Q: The target is the bacterial medium/long-chain acyl-CoA thioesterase YigI: MDLSPRDPDWSDRVKASFASQKFMAHLGAQIAHLSPGAVDLELKMAPELTQQHGFFHAGATSAIADSAAGYAALSLFEAGAGVLTTEYKINLLNPASQTVLLARGRVIKPGRTLTIARSDVYGLDDGSQVHVATGLFTLMSVSGVKD

The starting minibinder is: GQEEVMDFLEMLENSFEEKLARAEEKEHEEEMEQLRKIIENIQEFRKKHKGGEAPEEEFYEEFQEFWREFMRLAYELAVIQEKIDEEEEEEKNQ

In silico complex, binder last:
């Protein structure tokens, strides 16, 4: 499968889009890996991200999973195109009790209109990892500024 | 609310009209026909709910039916686009 980016500025565009996304900044998420069709997002534990018992809130887990898949898809889109998640399913596999979450977004099937990506979220503690969630995402390329 | 959904659908229609324009420039007839179906599907839903008069429950039930058909058409478009991409790649290798 050929994951060649269509936009020669893909890397800078993904980085700029991520940096401008206030929600990711609010969560404290960071890009941990970036290559064509592949984005890893890392999220450190913080009190505002937890449930009553100190686990990562499922909302935080789902947010980084979606963003990792979306940016993985965006890395392959033509210049000027944005990304819209049109369908997804996420299964929570284990409690997120670790100190870091790592979301690995990977394109499975690129396309000019629809891209299929998976995102896997891992909890990390001292060299061990736990598979916290897995999701399958349909990403749509949406063009142009209407206004 | 219904208004925000309708604004989203306007953006979506415009995005697909841009895709249609590109397909027209390249004279990809099957792609053009599928894109027209998608655009008509969006336009029909927007026209039906333009006034915001439907009860909220009815609006979202009808939106779900619309969205299922929209996605079915979008997946069919993806198949058509894959065929075009394969043909263009084969032509480049000749």
């Amino acid at each position: 499968m050929d994951l060649s980016p269509r936009d020669p500025d893909w890397s800078d565009r993904v980085k700029a889009s991520f940096a401008s996304q206030k929600f990711m900044a609010h969560l404290g998420a960071q890009i941990a890996h970036l290559s064509p069709g592949a984005v890893d997002l890392e999220l450190k534990m913080a009190p505002e991200l937890t449930q009553q018992h100190g686990f990562f809130h499922a909302g935080a887990t789902s947010a980084i999973a979606d963003s990792a898949a979306g940016y993985a898809a965006l890395s392959l889109f033509e210049a000027g195109a944005g990304v819209l998640t049109t369908e997804y399913k996420i299964n929570l596999l284990n409690p997120a009790s670790q100190t870091v979450l790592l979301a690995r977004g990977r394109v499975i099937k690129p396309g000019r209109t629809l891209t299929i990506a998976r995102s896997d979220v891992y909890g990390l503690d001292d060299g061990s990892q736990v598979h916290v969630a897995t999701g399958l995402f349909t990403l749509m390329s949406v063009s142009g500024v209407k206004d | 609310g219904q208004e925000e959904v309708m604004d989203f659908l306007e953006m979506l229609e415009n995005s697909f009209e841009e895709k249609l324009a590109r397909a027209e420039e390249k004279e990809h007839e099957e792609e053009m026909e599928q894109l027209r179906k998608i655009i008509e599907n969006i336009q029909e839903f927007r026209k039906k709910h333009k006034g915001g008069e439907a009860p909220e429950e009815e609006f979202y039930e009808e939106f779900q039916e619309f969205w299922r058909e929209f996605m079915r058409l979008a997946y069919e478009l993806a198949v058509i686009q894959e065929k075009i991409d394969e043909e263009e790649e084969e032509e480049k290798n000749q």

Every structure and every shift in binding discussed here is computed, not measured.

The first mutant is K19L+W67H. Binder K19, in helix 1, hydrogen-bonds to the backbone of target S141, and W67, in helix 3, rests against target T86. Does predicted binding drop?

A: Yes, it drops sharply. The mutant has no reliable docked position, so its contacts are unknown. Leucine cannot make lysine's hydrogen bond and histidine offers less surface than tryptophan, so either replacement could be responsible.

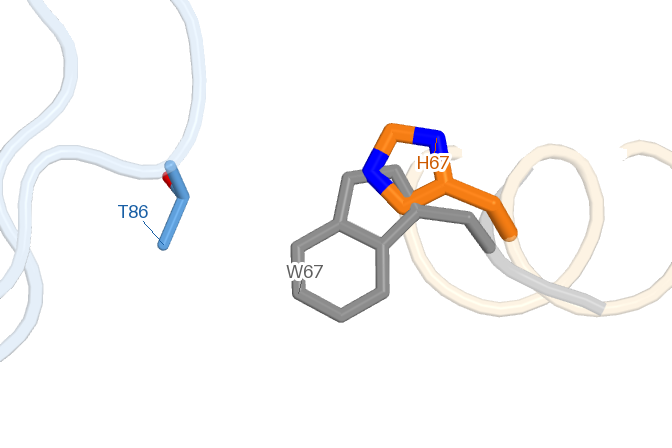
W67H is overlaid on the earlier design's pose beside target T86, with the old side chain gray, the new one orange and the target blue. The close-ups each come from a single predicted structure, whose polar contacts are dashed; a bond that most other predictions lack is treated as absent in the text.

Q: In binder helix 3, L77 lies against target T113 and E82 forms a salt bridge with target K109. Which way does L77F+E82F shift affinity?

A: Downward, by prediction. F77 still meets T113, and F82 leans on K109. Binder R22 gains a salt bridge to target E78, while binder D85 loses its packing against target R112. Trading a charge pair for an uncharged ring is a plausible cost, though F77 may contribute.

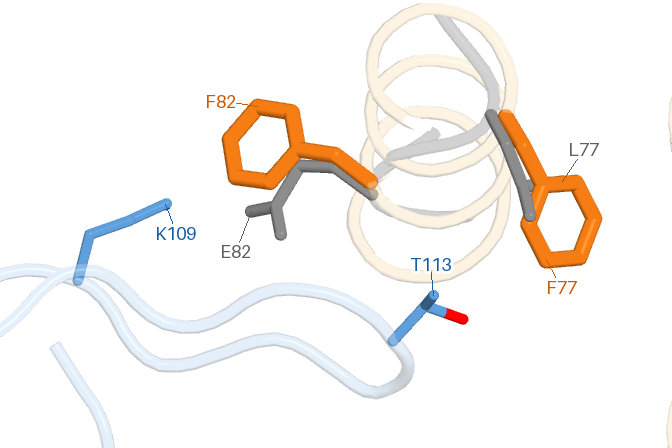
L77F+E82F is shown with target K109 and T113.

Q: In binder helix 1, L12 grazes target M140, while S15 contacts target V142 and hydrogen-bonds to the backbone of S143. Does L12Q+S15L make the binder less effective?

A: Yes, it is predicted to be far less effective, and no trustworthy pose emerges. Leucine lacks serine's hydroxyl and may crowd the target backbone, while glutamine brings a polar group near a greasy methionine.

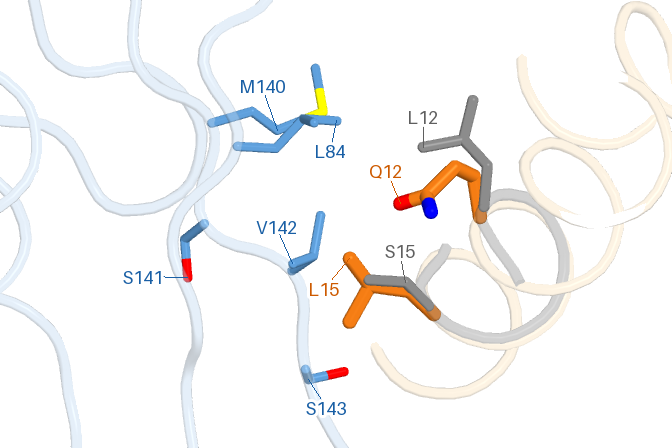
L12Q+S15L is overlaid on the earlier pose, near target M140, V142 and S143.

Q: In helix 3, binder M71 sits against target T86 and E87. Binder Y75 hydrogen-bonds to target E87 and T138 and contacts L114. Would you expect M71K+Y75Q to help engagement?

A: No, modelled engagement seems unaffected, and the starting design remains the current lead. K71 only brushes T86 and E87, and Q75 only brushes L114. Again binder R22 pairs with target E78, and binder D85 loses packing against target R112. The original contacts may be dispensable, or the new bridge may offset their loss.

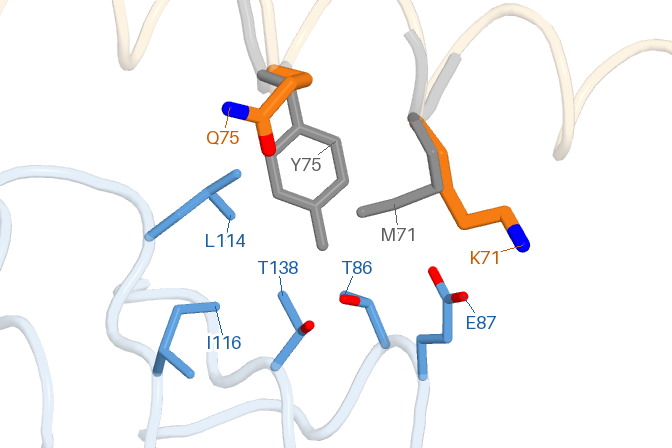
M71K+Y75Q is shown with target T86, E87, L114 and T138.

Q: Further along helix 3, binder E82 pairs with target K109, and I84 skims target R112. What is the expected outcome of E82D+I84N?

A: Binding is expected to improve, and this mutant becomes the current lead. D82 keeps the K109 bridge, and N84 still skims R112. The bridge from binder R22 to target E78 appears, but it also appears in mutants that bring no gain. A shorter acid may pair with less loss of freedom, or asparagine may suit an exposed position. The contacts do not settle it.

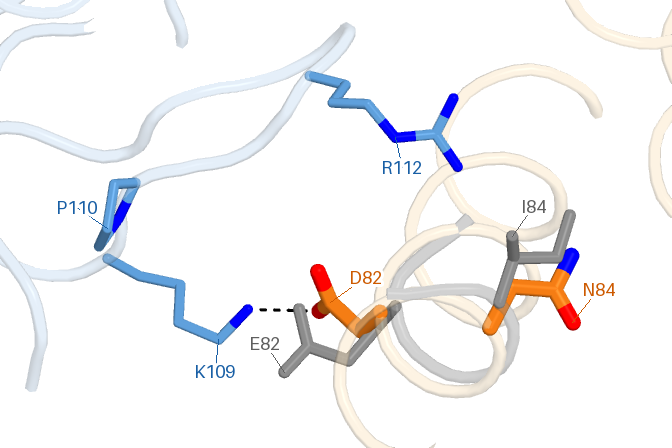
E82D+I84N is shown with target K109, P110 and R112.

Q: With E82D+I84N carried forward, binder L12 lightly touches target M140 and V142, and E31, in helix 2, bridges to target R112. True or false: L12V+E31D would favor binding.

A: False; it is predicted to disfavor binding. Neither new residue keeps a steady contact, probably because both are shorter. Binder S15 gains a hydrogen bond to target S143, but binder K26 now lies near R112, where the positive charges may repel.

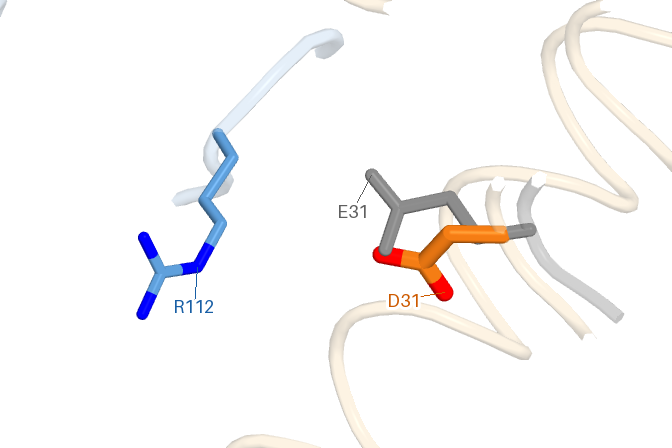
E31D is shown with target R112.

Q: Binder L77 rests on target T113, and D85, also in helix 3, forms a salt bridge with target R112. Judge L77I+D85S: does binding drop?

A: Yes, computed binding drops. I77 scarcely reaches T113, and S85 scarcely reaches R112. Serine removes the charge that complements arginine, and isoleucine branches closer to the backbone, so both may loosen the hold on this target loop.

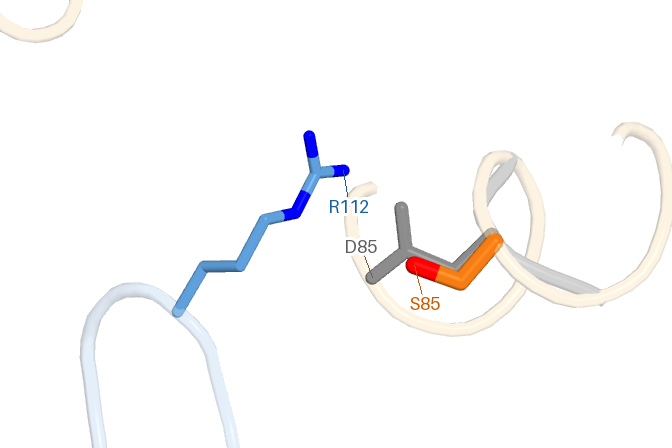
D85S is shown with target R112.

Q: K19I+D85E alters the binder's hydrogen-bond donor to target S141 and that same partner of target R112. In which direction does affinity move?

A: Downward, according to the prediction. E85 still bridges to R112, lies against it and also pairs with target R6. I19 loses the backbone bond and merely grazes target T113. Since the acid is retained, position 19 is the likelier cause, although glutamate's extra length may matter.

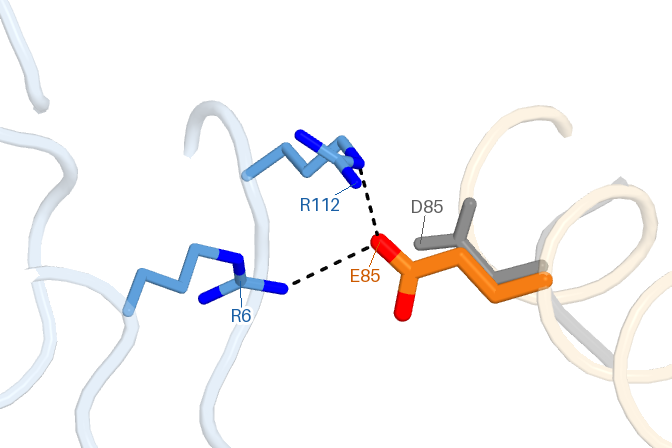
D85E is shown with target R6 and R112.

Q: Binder E31 and D85 both form salt bridges with target R112. Does E31M+D85N render the binder less effective?

A: Yes, much less effective in the prediction, which cannot place it on the target with confidence. Asparagine has roughly aspartate's shape without its charge, and methionine is nonpolar, so R112 presumably loses both acidic partners at once.

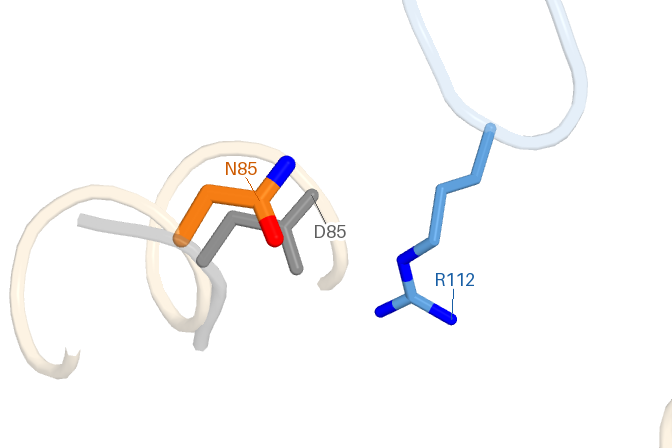
D85N is overlaid on the earlier pose beside target R112.

Q: Binder K19 bonds to the backbone of target S141, while A74, in helix 3, only just reaches target L114 and M140. Should K19E+A74L help the binder engage?

A: No, it is expected to hinder engagement severely. L74 packs against L114 and M140, E19 hydrogen-bonds to target T113, and binder Q81 gains a backbone hydrogen bond to target R112. However, the S141 bond disappears, binder F16 leaves T113, and binder R22 parts from target E78. The reversed charge or the added bulk may shift helix 1, costing more than the new contacts repay.

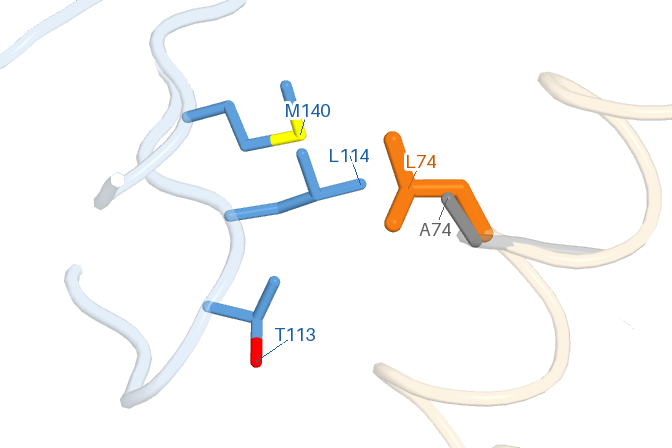
A74L is shown with target T113, L114 and M140.

Q: Binder W67 contacts target T86, and D85 pairs with target R112. How is W67L+D85G expected to compare with the current lead?

A: Predicted binding is greatly impaired. Neither L67 nor G85 stays in touch with the target. Helix 3 probably loses two widely spaced anchors, and glycine may also destabilize the helix itself.

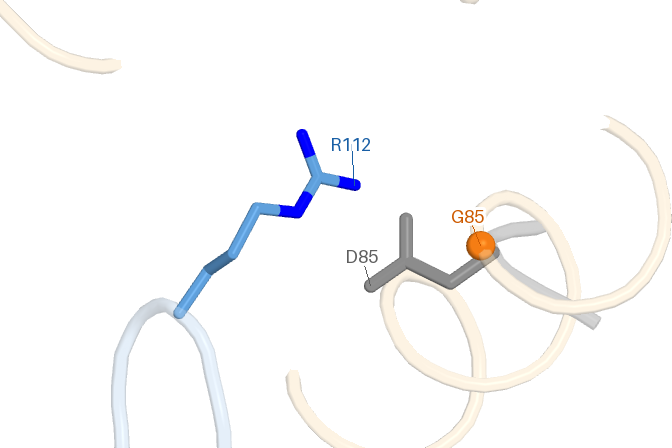
D85G is shown with target R112.

Q: Binder E86 and E89, late in helix 3, have no lasting target contact. True or false: E86A+E89A would favor binding.

A: False; computed binding is about the same, and the replacements are not kept. The alanines make no steady contact either, which suggests that acids on this helix matter mainly where they meet a partner.

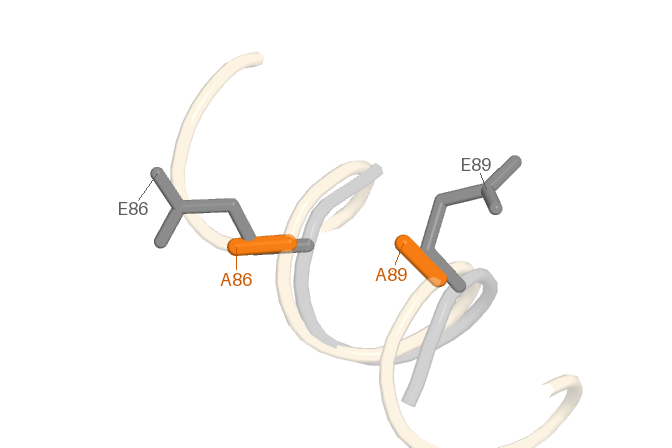
E86A+E89A is shown with no target residue close enough to draw.

Q: K19W+E31Y puts aromatic rings where the binder hydrogen-bonds to target S141 and bridges to target R112. Does binding drop?

A: Yes, it drops steeply in the prediction. W19 only skims target S141, V142 and S143, and Y31 hardly meets R112, though binder S15 gains a hydrogen bond to S143. The rings apparently give up two specific polar interactions without finding snug packing in return.

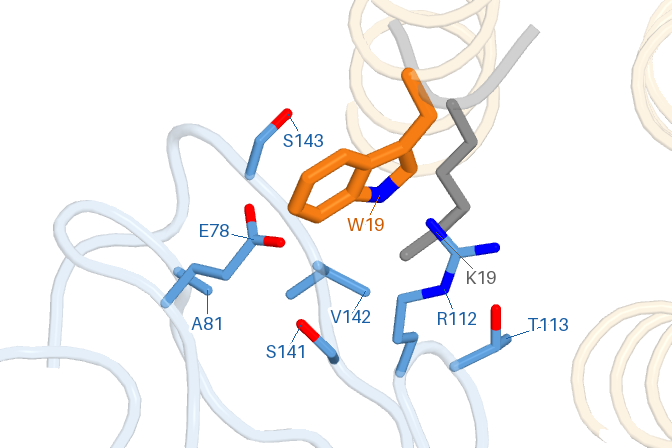
K19W is shown with nearby target residues, including S141, V142 and S143.

Q: Binder Y75 hydrogen-bonds to target E87 and T138 and lies against both and L114, while D85 pairs with target R112. Which way does Y75H+D85W move affinity?

A: Downward; modelled affinity falls. H75 keeps E87 and L114 but loses T138, and W85 settles against target D2 and P110. Binder E88 picks up a bridge to R112, while binder Q81 stops packing against it. Since M71K+Y75Q is tolerated, losing D85 seems the likelier cause.

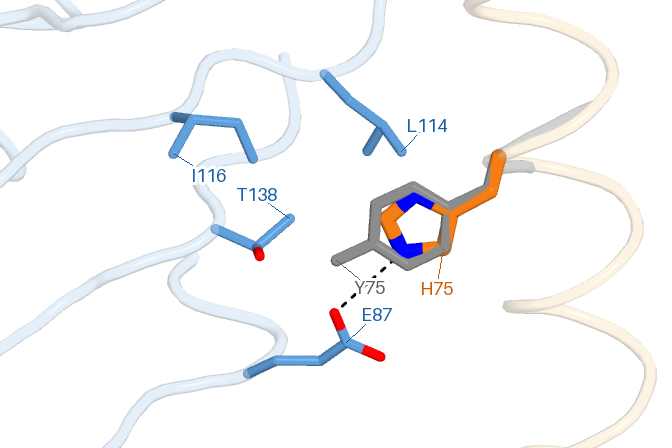
Y75H is shown with target E87, L114, I116 and T138.

Q: Binder H28, in a loop, and E61, in helix 3, make no steady target contact. What outcome is expected for H28W+E61R?

A: Predicted binding improves, and this mutant becomes the current lead. W28 lies against target R112, while R61 makes no steady contact. Tryptophan's broad ring suits arginine's flat, charged group, so a cation–π interaction is plausible, though neither replacement is tested alone.

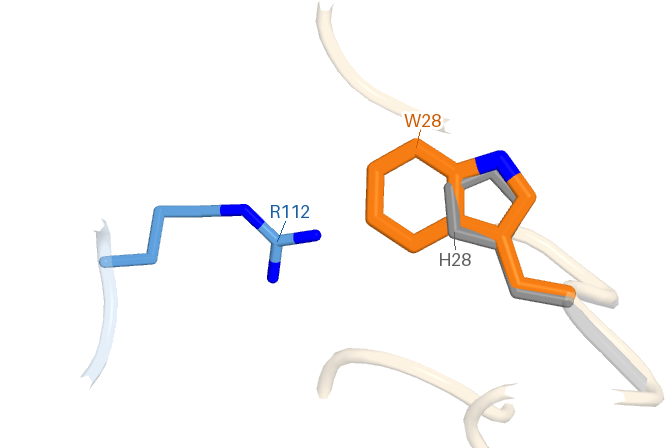
H28W is shown with target R112.

Q: Which design is best overall?

A: The one carrying H28W+E61R+E82D+I84N. It is predicted to bind far better than the start, with a confidently modelled interface: GQEEVMDFLEMLENSFEEKLARAEEKEWEEEMEQLRKIIENIQEFRKKHKGGEAPEEEFYREFQEFWREFMRLAYELAVIQDKNDEEEEEEKNQ

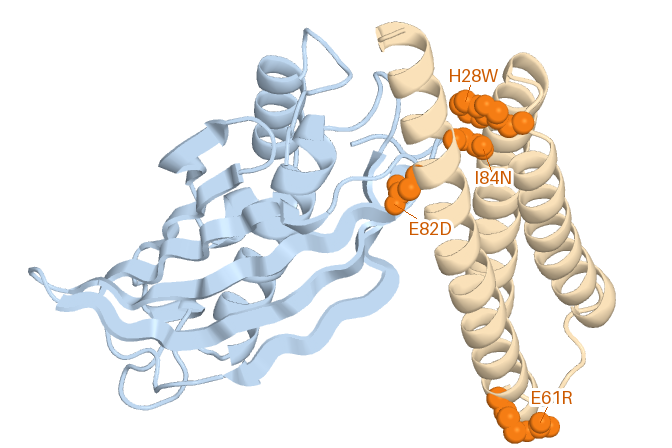
The whole final complex shows the target pale blue, the binder pale orange and the side chains of H28W+E61R+E82D+I84N as orange spheres.

Q: What does this target want from a binder?

A: Replacements come in pairs here, so individual roles are inferred. The predictions favor surrounding target R112 with binder acids E31 and D85 and an aromatic W28. They also favor a short acid, D82, opposite target K109, and the best design pairs R22 with target E78.

On binder helix 1, they favor a small hydroxyl at S15 and a long, positive donor at K19, both bonding to the target backbone. Nonpolar packing comes from binder F8 against target L84, F16 and F70 against M140, W67 against T86, L77 against T113, and A78 against L114, though of these only W67 and L77 are varied. Binder M71 and Y75 tolerate one polar pair of replacements, and E86 and E89 accept alanine.

The predictions argue against neutralizing the acids facing target R112 and K109, shortening binder E31, replacing K19 or L12, shrinking W67, or adding bulk at S15 or A74. They favor adding contact at the rim while keeping the existing charge pairs and backbone hydrogen bonds.